# Side-chain replacements in a nanobody against a Bradyrhizobium syntaxin N-terminal domain protein

The nanobody covered a helical surface of a Syntaxin N-terminal domain-containing protein from Bradyrhizobium, where several acidic side chains lay among basic, polar and hydrophobic ones. All structures and binding effects described here came from computation rather than measurement.

Target sequence: MTELEVIAKNILGLKQLLRVAWEDLGSTHLGLSERREIRSQMRRAAADLHHALQDFQDEHDRLRKLHAEKCEKEAPRRVKLRLVD

Starting nanobody: QVQLVESGGGLVQAGGSLRLSCAASRRTLSSRNVAWFRQAPGKEREFVAKIEGYDDSTTYGDSVKGRFTISRDKGKNTVYLQMDSLKPEDTAVYYCAARYYAFGDYDEDAYDYWGQGTQVTVSS

Structure prediction before any mutation:
């Protein structure tokens, strides 16, 4: 798996976790301790989702920079007129 | 790609101590879920210890509880496994594994990144 694929898999998993937790809070009669635990898990998952989205953007930017550097090394040269006085 | 690198393995006499280290090639292990697993020859890989990324809480396998300590280096990209009171039964290849999001787990399939392993041999 590439890094982007790993991060994307985790983003999807965190979204699923949040969806299930939200449904549980809205669809059943829960005790106070169960509700408190679900909300704690949701807060942690939401924070991780935020970080995973940032990490996805950072990895995407890293790959774009690496691709641009590789293209500069492999690109055909244009005539460098200002270097030829 | 993130790669984990273990170090600190070796040969030690029963009753001795070793400290294993795990570091990531890039993207820091700070605040990440990290676990140690081990595999003896001919056996399945087993959970040894984990440290949770969000609060540094720790959990240990029953066979190592009280003898091994997992910890995180403050401000560094390093997780340690301190192994004390070593027994011949602790002889195995030790693997570091990381899951950068969600929660740590006892199941090896939960972890996204793995090291190549470091050999620990405990002689009687």
């Amino acid at each position: 798996m590439t890094e982007l694929e790993v991060i994307a898999k985790n983003i999807l998993g965190l979204k699923q976790l949040l969806r299930v937790a939200w449904e549980d809070l809205g669809s059943t009669h829960l005790g106070l301790s169960e509700r408190r635990e679900i909300r704690s898990q949701m807060r942690r998952a939401a924070a991780d989702l935020h970080h995973a989205l940032q990490d996805f953007q950072d990895e995407h930017d890293r790959l774009r920079k690496l691709h641009a550097e590789k293209c500069e090394k492999e690109a055909p040269r244009r005539v460098k007129l200002r270097l030829v006085d | 790609q993130v790669q984990l690198v273990e170090s600190g393995g070796g040969l030690v006499q029963a009753g001795g101590s070793l400290r294993l280290s795990c570091a990531a090639s890039r993207r820091t292990l700070s605040s990440r879920n990290v676990a140690w697993f081990r595999q003896a020859p001919g056996k399945e890989r087993e959970f040894v210890a984990k440290i949770e990324g969000y609060d540094d809480s720790t959990t240990y396998g029953d066979s190592v509880k009280g003898r091994f300590t997992i910890s995180r280096d403050k401000g560094k990209n390093t997780v340690y496994l301190q192994m004390d009171s070593l027994k011949p039964e602790d002889t195995a290849v030790y693997y570091c594994a990381a899951r950068y999001y969600a929660f740590g787990d006892y199941d090896e399939d939960a972890y996204d990144y793995w090291g190549q392993g470091t050999q620990v041999t405990v002689s009687s």

Numbering runs sequentially along each chain, without an antibody scheme, and residues belong to the nanobody unless labelled as the target's. At the start, three CDR1 arginines formed salt bridges with target Glu3, Asp55 and Glu59, while CDR3 stretched from target Glu3 to target Arg44.

## Arg27Thr, Tyr101Arg and Tyr113Asp

This mutant scored below the starting design. Arg27 in CDR1 had paired with target Glu3 and Asp55. In CDR3, Tyr101 had rested against target Ile7, Asn10, Ala52 and Asp55, and Tyr113 had hydrogen-bonded to target Glu3. No reliable pose emerged, but losing two rings and placing an acid near target Glu3 could both have hurt.

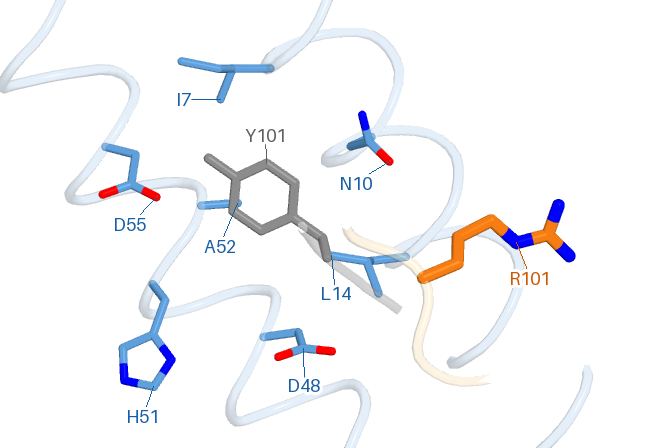
Tyr101Arg is overlaid on the earlier pose, with the old side chain gray, the new one orange, and target residues including Ile7, Asn10 and Asp55 blue. In every panel, a dashed line is a polar contact in that particular model; the text goes by what most predictions agree on, which may be fewer bonds.

## Arg26Trp

Predicted affinity fell with Arg26Trp. This CDR1 arginine had formed salt bridges with target Glu3 and Glu59, despite lying against the like-charged target Arg62. The tryptophan could not be placed with confidence, but a neutral ring cannot make those ion pairs, which probably contributed.

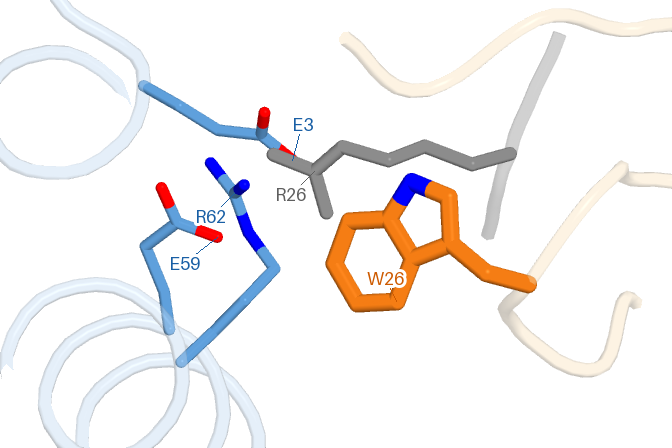
Arg26Trp is shown with target Glu3, Glu59 and Arg62.

## Tyr101Ile

With Tyr101Ile the modelled interface improved, making this the best design so far. The pose shifted: Ile101 settled against target Leu14, and neighbouring Tyr100 occupied the old tyrosine's site among target Ile7, Asn10, Ala52 and Asp55. In CDR2, Glu52 gained a salt bridge to target Arg44, and Tyr54 reached target Ala47.

Two salt bridges were lost, from Arg26 to target Glu3 and from Arg27 to target Asp55. Adding a hydrophobic contact while keeping a tyrosine in the original site apparently outweighed that cost.

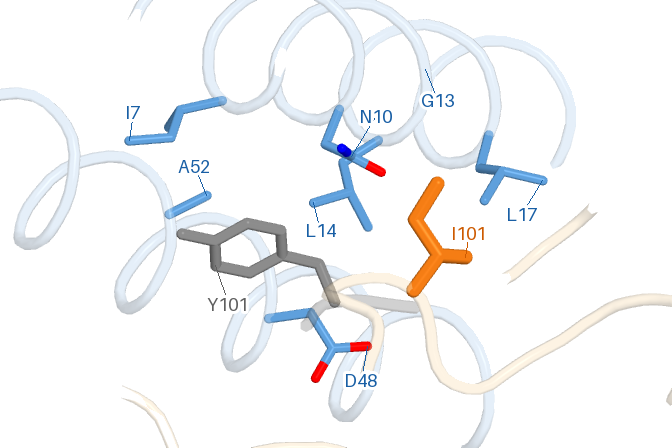
Tyr101Ile is shown near target Asn10, Gly13, Leu14 and Leu17.

## Arg27Gln, Glu52Ala and Tyr100Trp

This combination was expected to be a much weaker binder than the Tyr101Ile design. Arg27 had only grazed target Asp58, whereas Glu52 had paired with target Arg44 and Tyr100 had hydrogen-bonded to target Asp55. Tryptophan is bulkier and lacks the hydroxyl, so it may have fitted poorly, although the pose was uncertain and the lost salt bridge could also have mattered.

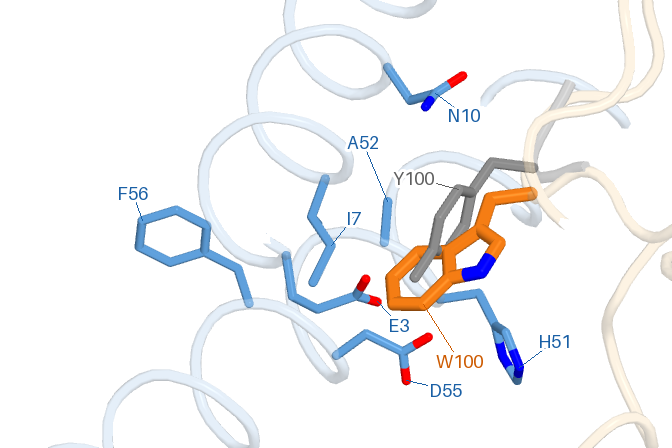
Tyr100Trp is superimposed on the earlier pose beside target Ile7, Asn10, Ala52 and Asp55.

## Ser31Arg, Phe103Trp and Tyr113Arg

Together, these replacements were predicted to destabilize the complex greatly. Ser31 in CDR1 had touched target His51, Phe103 in CDR3 had lain against target Gln41 and Arg44, and Tyr113 had covered target Glu3 and Val6. Without a dependable pose, crowding at positions 31 and 103 and loss of ring packing at 113 remained only possible explanations.

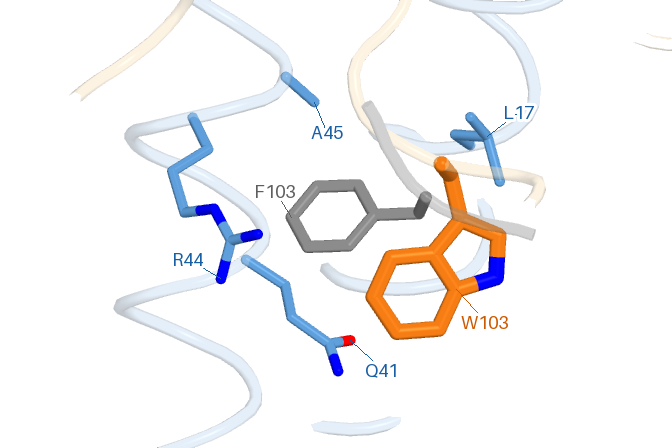
Phe103Trp is laid onto the earlier pose near target Leu17, Gln41, Arg44 and Ala45.

## Ile101Thr

The Ile101Thr mutant scored below the best design so far. Threonine keeps isoleucine's branched shape but is shorter and carries a hydroxyl. Its placement was unresolved, though it probably offered target Leu14 less hydrophobic surface than isoleucine had.

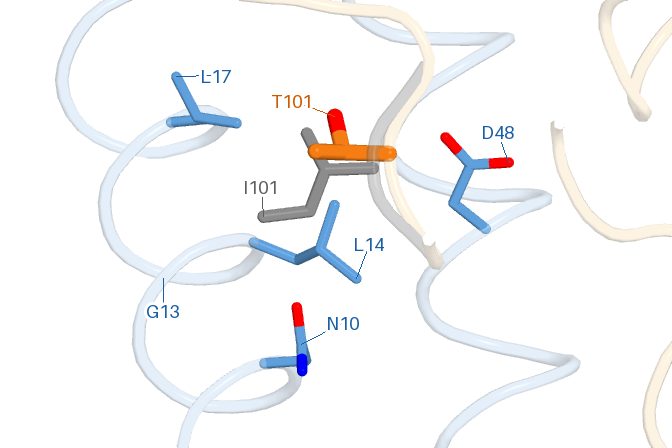
Ile101Thr is shown with target residues including Gly13, Leu14 and Leu17.

## Asn33His, Ala102Ser and Gly104Asp

Predicted affinity rose with this trio, and all three were carried forward. In CDR1, Asn33 had scarcely reached target Asp48, whereas His33 leaned on it and made a hydrogen bond. In CDR3, Ser102 kept the backbone hydrogen bond to that aspartate and added another through its hydroxyl. Position 104 had no lasting contact before or after.

Phe103 exchanged its contact with target Arg44 for one with target Leu17, and Glu52 lost its salt bridge. Supplying donors to the carboxylate of target Asp48 plausibly explained the gain, though no replacement was tested alone.

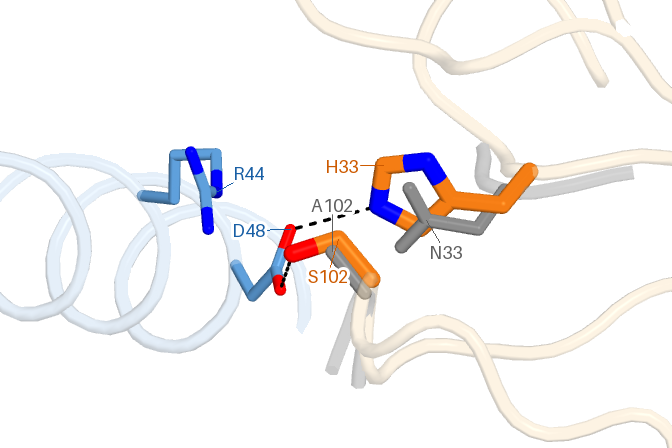
Ala102Ser and Asn33His are shown with target Arg44 and Asp48.

## Arg26Glu

The modelled interface deteriorated with Arg26Glu. Arginine had paired with target Glu59 while lying against target Arg62. Glutamate turned that like-charge encounter into a salt bridge, but gave up the original ion pair and the packing. A negative charge probably suited this largely acidic neighbourhood less well, even with one favorable partner.

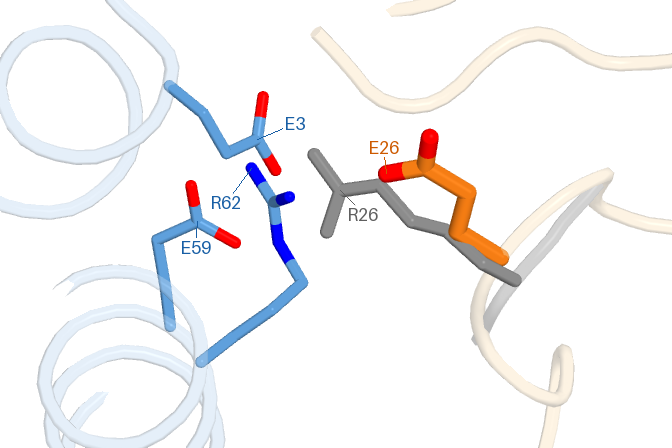
Arg26Glu is shown among target Glu3, Glu59 and Arg62.

## Gly53Ser, Tyr106Asp and Ala110Asp

This mutant was expected to be a stronger binder and became the best design so far. Ser53 in CDR2 just brushed target His51, and CDR3 positions 106 and 110 made no persistent target contact in either form. Ser102 lost its side-chain hydrogen bond to target Asp48, and Phe103 left target Leu17. The contacts did not explain the gain.

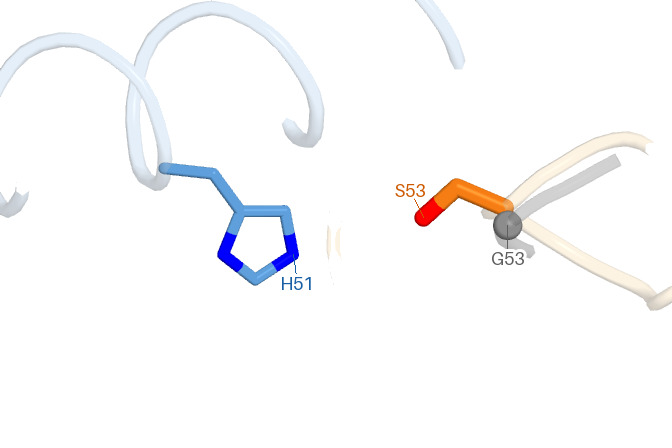
Gly53Ser is shown beside target His51.

## Tyr100Glu, Ile101Ser and Ser102Arg

Predicted affinity fell sharply when these adjacent CDR3 residues changed. Tyr100 had filled the site between target Ile7 and Ala52, Ile101 had met target Leu14, and the Ser102 backbone had bonded to target Asp48. The new arrangement was uncertain, but exchanging a ring and an aliphatic group for charged and polar ones likely removed much of the loop's packing.

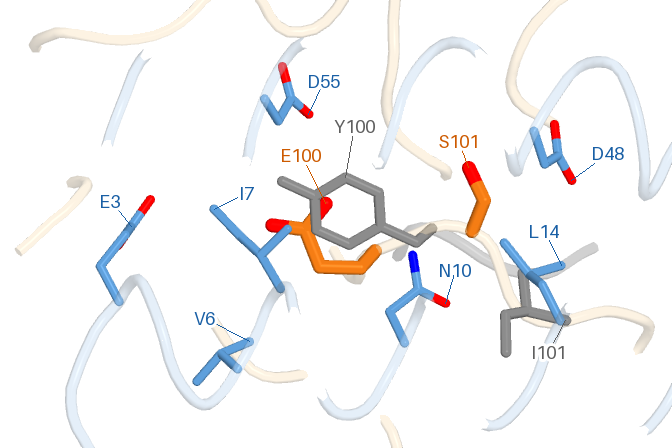
Tyr100Glu and Ile101Ser are shown near target Ile7, Asn10, Leu14 and Asp55.

## Arg26Gly and Tyr100Glu

The pair scored far below the best design so far. Glycine removed the side chain that had bridged to target Glu59, while glutamate put an acid where tyrosine had hydrogen-bonded to target Asp55. No trustworthy pose was found, and either change could have been costly.

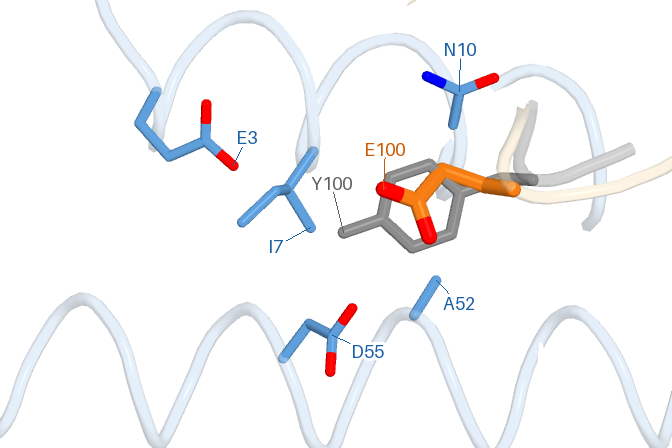
Tyr100Glu is overlaid on the earlier pose with target Glu3, Ile7, Asn10, Ala52 and Asp55.

## Arg32Phe, Ile101Asn and Glu108Pro

A much weaker binder was expected from these replacements. Arg32 in CDR1 had formed a salt bridge with target Asp55, which phenylalanine cannot do, and asparagine was a polar substitute for the isoleucine on target Leu14. Glu108 had no stable target contact, although proline might have distorted CDR3. The mutant's pose was too uncertain to confirm any of this.

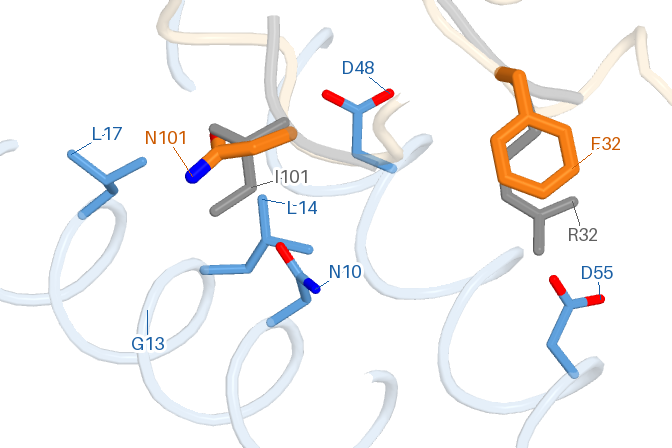
Ile101Asn and Arg32Phe are laid onto the earlier pose near target Leu14, Asp48 and Asp55.

## Arg27Gly and Tyr100Asp

These two replacements were predicted to destabilize the complex severely. In the best design so far, Arg27 paired with target Glu3 and Glu59 and lay against target Asp55, all beyond the reach of glycine. Aspartate at 100 probably lost the ring's packing and repelled target Asp55, though no convincing pose was obtained.

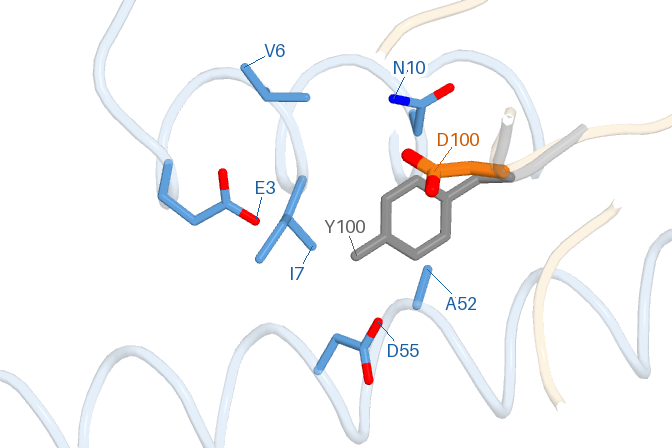
Tyr100Asp is superimposed on the earlier pose among target Ile7, Asn10, Ala52 and Asp55.

## Ser53Arg, Ile101Leu and Ser102Glu

The modelled interface deteriorated markedly in this mutant. Yet Arg53 packed against and hydrogen-bonded to target His51, Leu101 touched target Asn10 as well as Leu14, and Glu102 formed a salt bridge with target Arg44.

Position 102 did lose its backbone hydrogen bond to target Asp48, and it brought a negative charge near that acid. This may have outweighed the new contacts, but the three effects could not be separated.

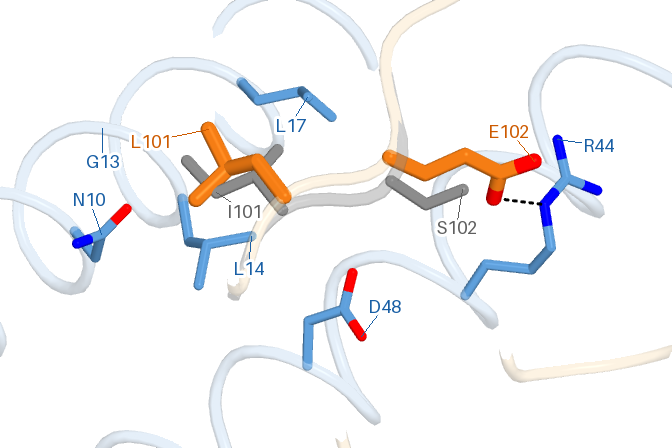
Ile101Leu and Ser102Glu are shown near target Asn10, Leu14, Arg44 and Asp48.

## Arg27Ile, Ser31Ala and Asp112Glu

This set brought a large fall in predicted affinity. Asp112 in CDR3 had touched target Val6, paired with target Lys9 and hydrogen-bonded to target Asn10, an arrangement that one extra methylene might have upset. Isoleucine also could not keep the salt bridges of Arg27, and alanine removed a hydroxyl beside target His51. Where the new side chains sat remained unclear.

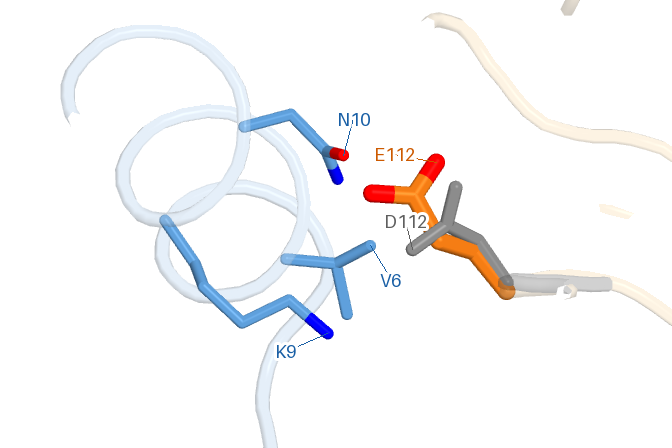
Asp112Glu is overlaid on the earlier pose beside target Val6, Lys9 and Asn10.

## Ser31Asn and Ser102Asn

The two asparagines were predicted to stabilize the complex, and both were kept. Asn31 rested on target His51 as serine had, while Asn102 only skimmed target Asp48 and lacked the earlier backbone hydrogen bond. The larger amide may have covered the histidine better, but the contacts gave no clear explanation.

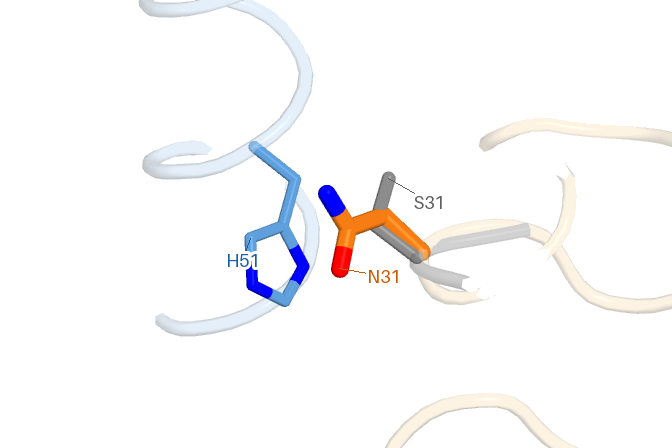
Ser31Asn is shown next to target His51.

## Asn31Ser, Ile101Asn and Asn102Ser

This mutant scored below the best design so far. Ser31 still met target His51, Ser102 made two hydrogen bonds to target Asp48, and Phe103 gained contacts with target Leu17, Gln41 and Arg44. Asn101 touched target Leu14, whereas isoleucine had also covered target Gly13. A polar amide probably suited that patch less well, but undoing the preceding pair of replacements could also have accounted for the drop.

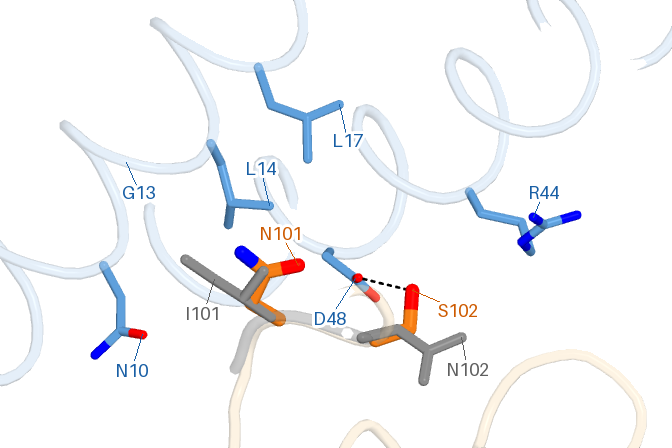
Ile101Asn and Asn102Ser are shown near target Gly13, Leu14, Arg44 and Asp48.

## The resulting design

The best design overall was the one reached with Ser31Asn and Ser102Asn, and it scored far above the start, with a confidently modelled interface. Relative to the starting nanobody, it carried Ser31Asn, Asn33His, Gly53Ser, Tyr101Ile, Ala102Asn, Gly104Asp, Tyr106Asp and Ala110Asp.

Final nanobody: QVQLVESGGGLVQAGGSLRLSCAASRRTLSNRHVAWFRQAPGKEREFVAKIESYDDSTTYGDSVKGRFTISRDKGKNTVYLQMDSLKPEDTAVYYCAARYINFDDDDEDDYDYWGQGTQVTVSS

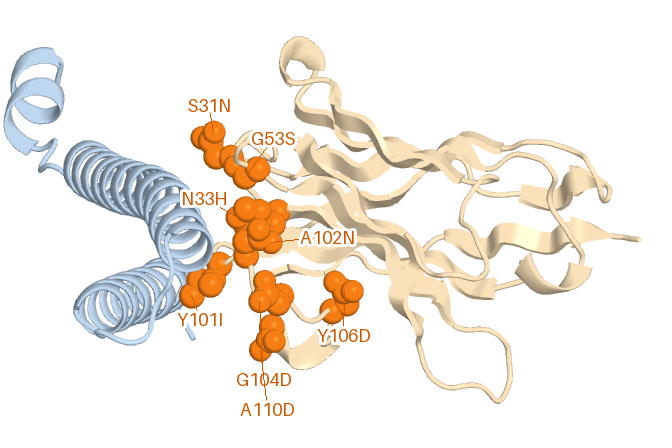
The whole final complex is shown with the target pale blue, the nanobody pale orange, and side chains that differ from the start as orange spheres.

## What the predictions favored

At the centre of the interface, the predictions favored tyrosine at 100, packed among target Ile7, Asn10 and Ala52 and hydrogen-bonded to target Asp55, next to isoleucine at 101 on target Gly13 and Leu14. Arginines at 26, 27 and 32 matched the acidic patch of target Glu3, Asp55 and Glu59. Single replacements directly supported Ile101 over tyrosine or threonine, and Arg26 over tryptophan or glutamate. The other preferences were inferred from contacts and combined changes.

Around that core, the favored design placed polar His33 on target Asp48 and Asn31 on target His51, with the short acid Asp112 at target Lys9 and Asn10. Aromatic rings covered the ends, with Tyr113 on target Glu3 and Val6 and Tyr54 on target Arg44 and Ala47.

The predictions argued against removing the CDR1 arginines, putting acids at 26 or 100, or making 101 polar. Added acids were accommodated at 104, 106 and 110, where they had no steady contact with the target. A new salt bridge was not enough to raise predicted affinity at 26 or 102, where it displaced an existing interaction with a target acid.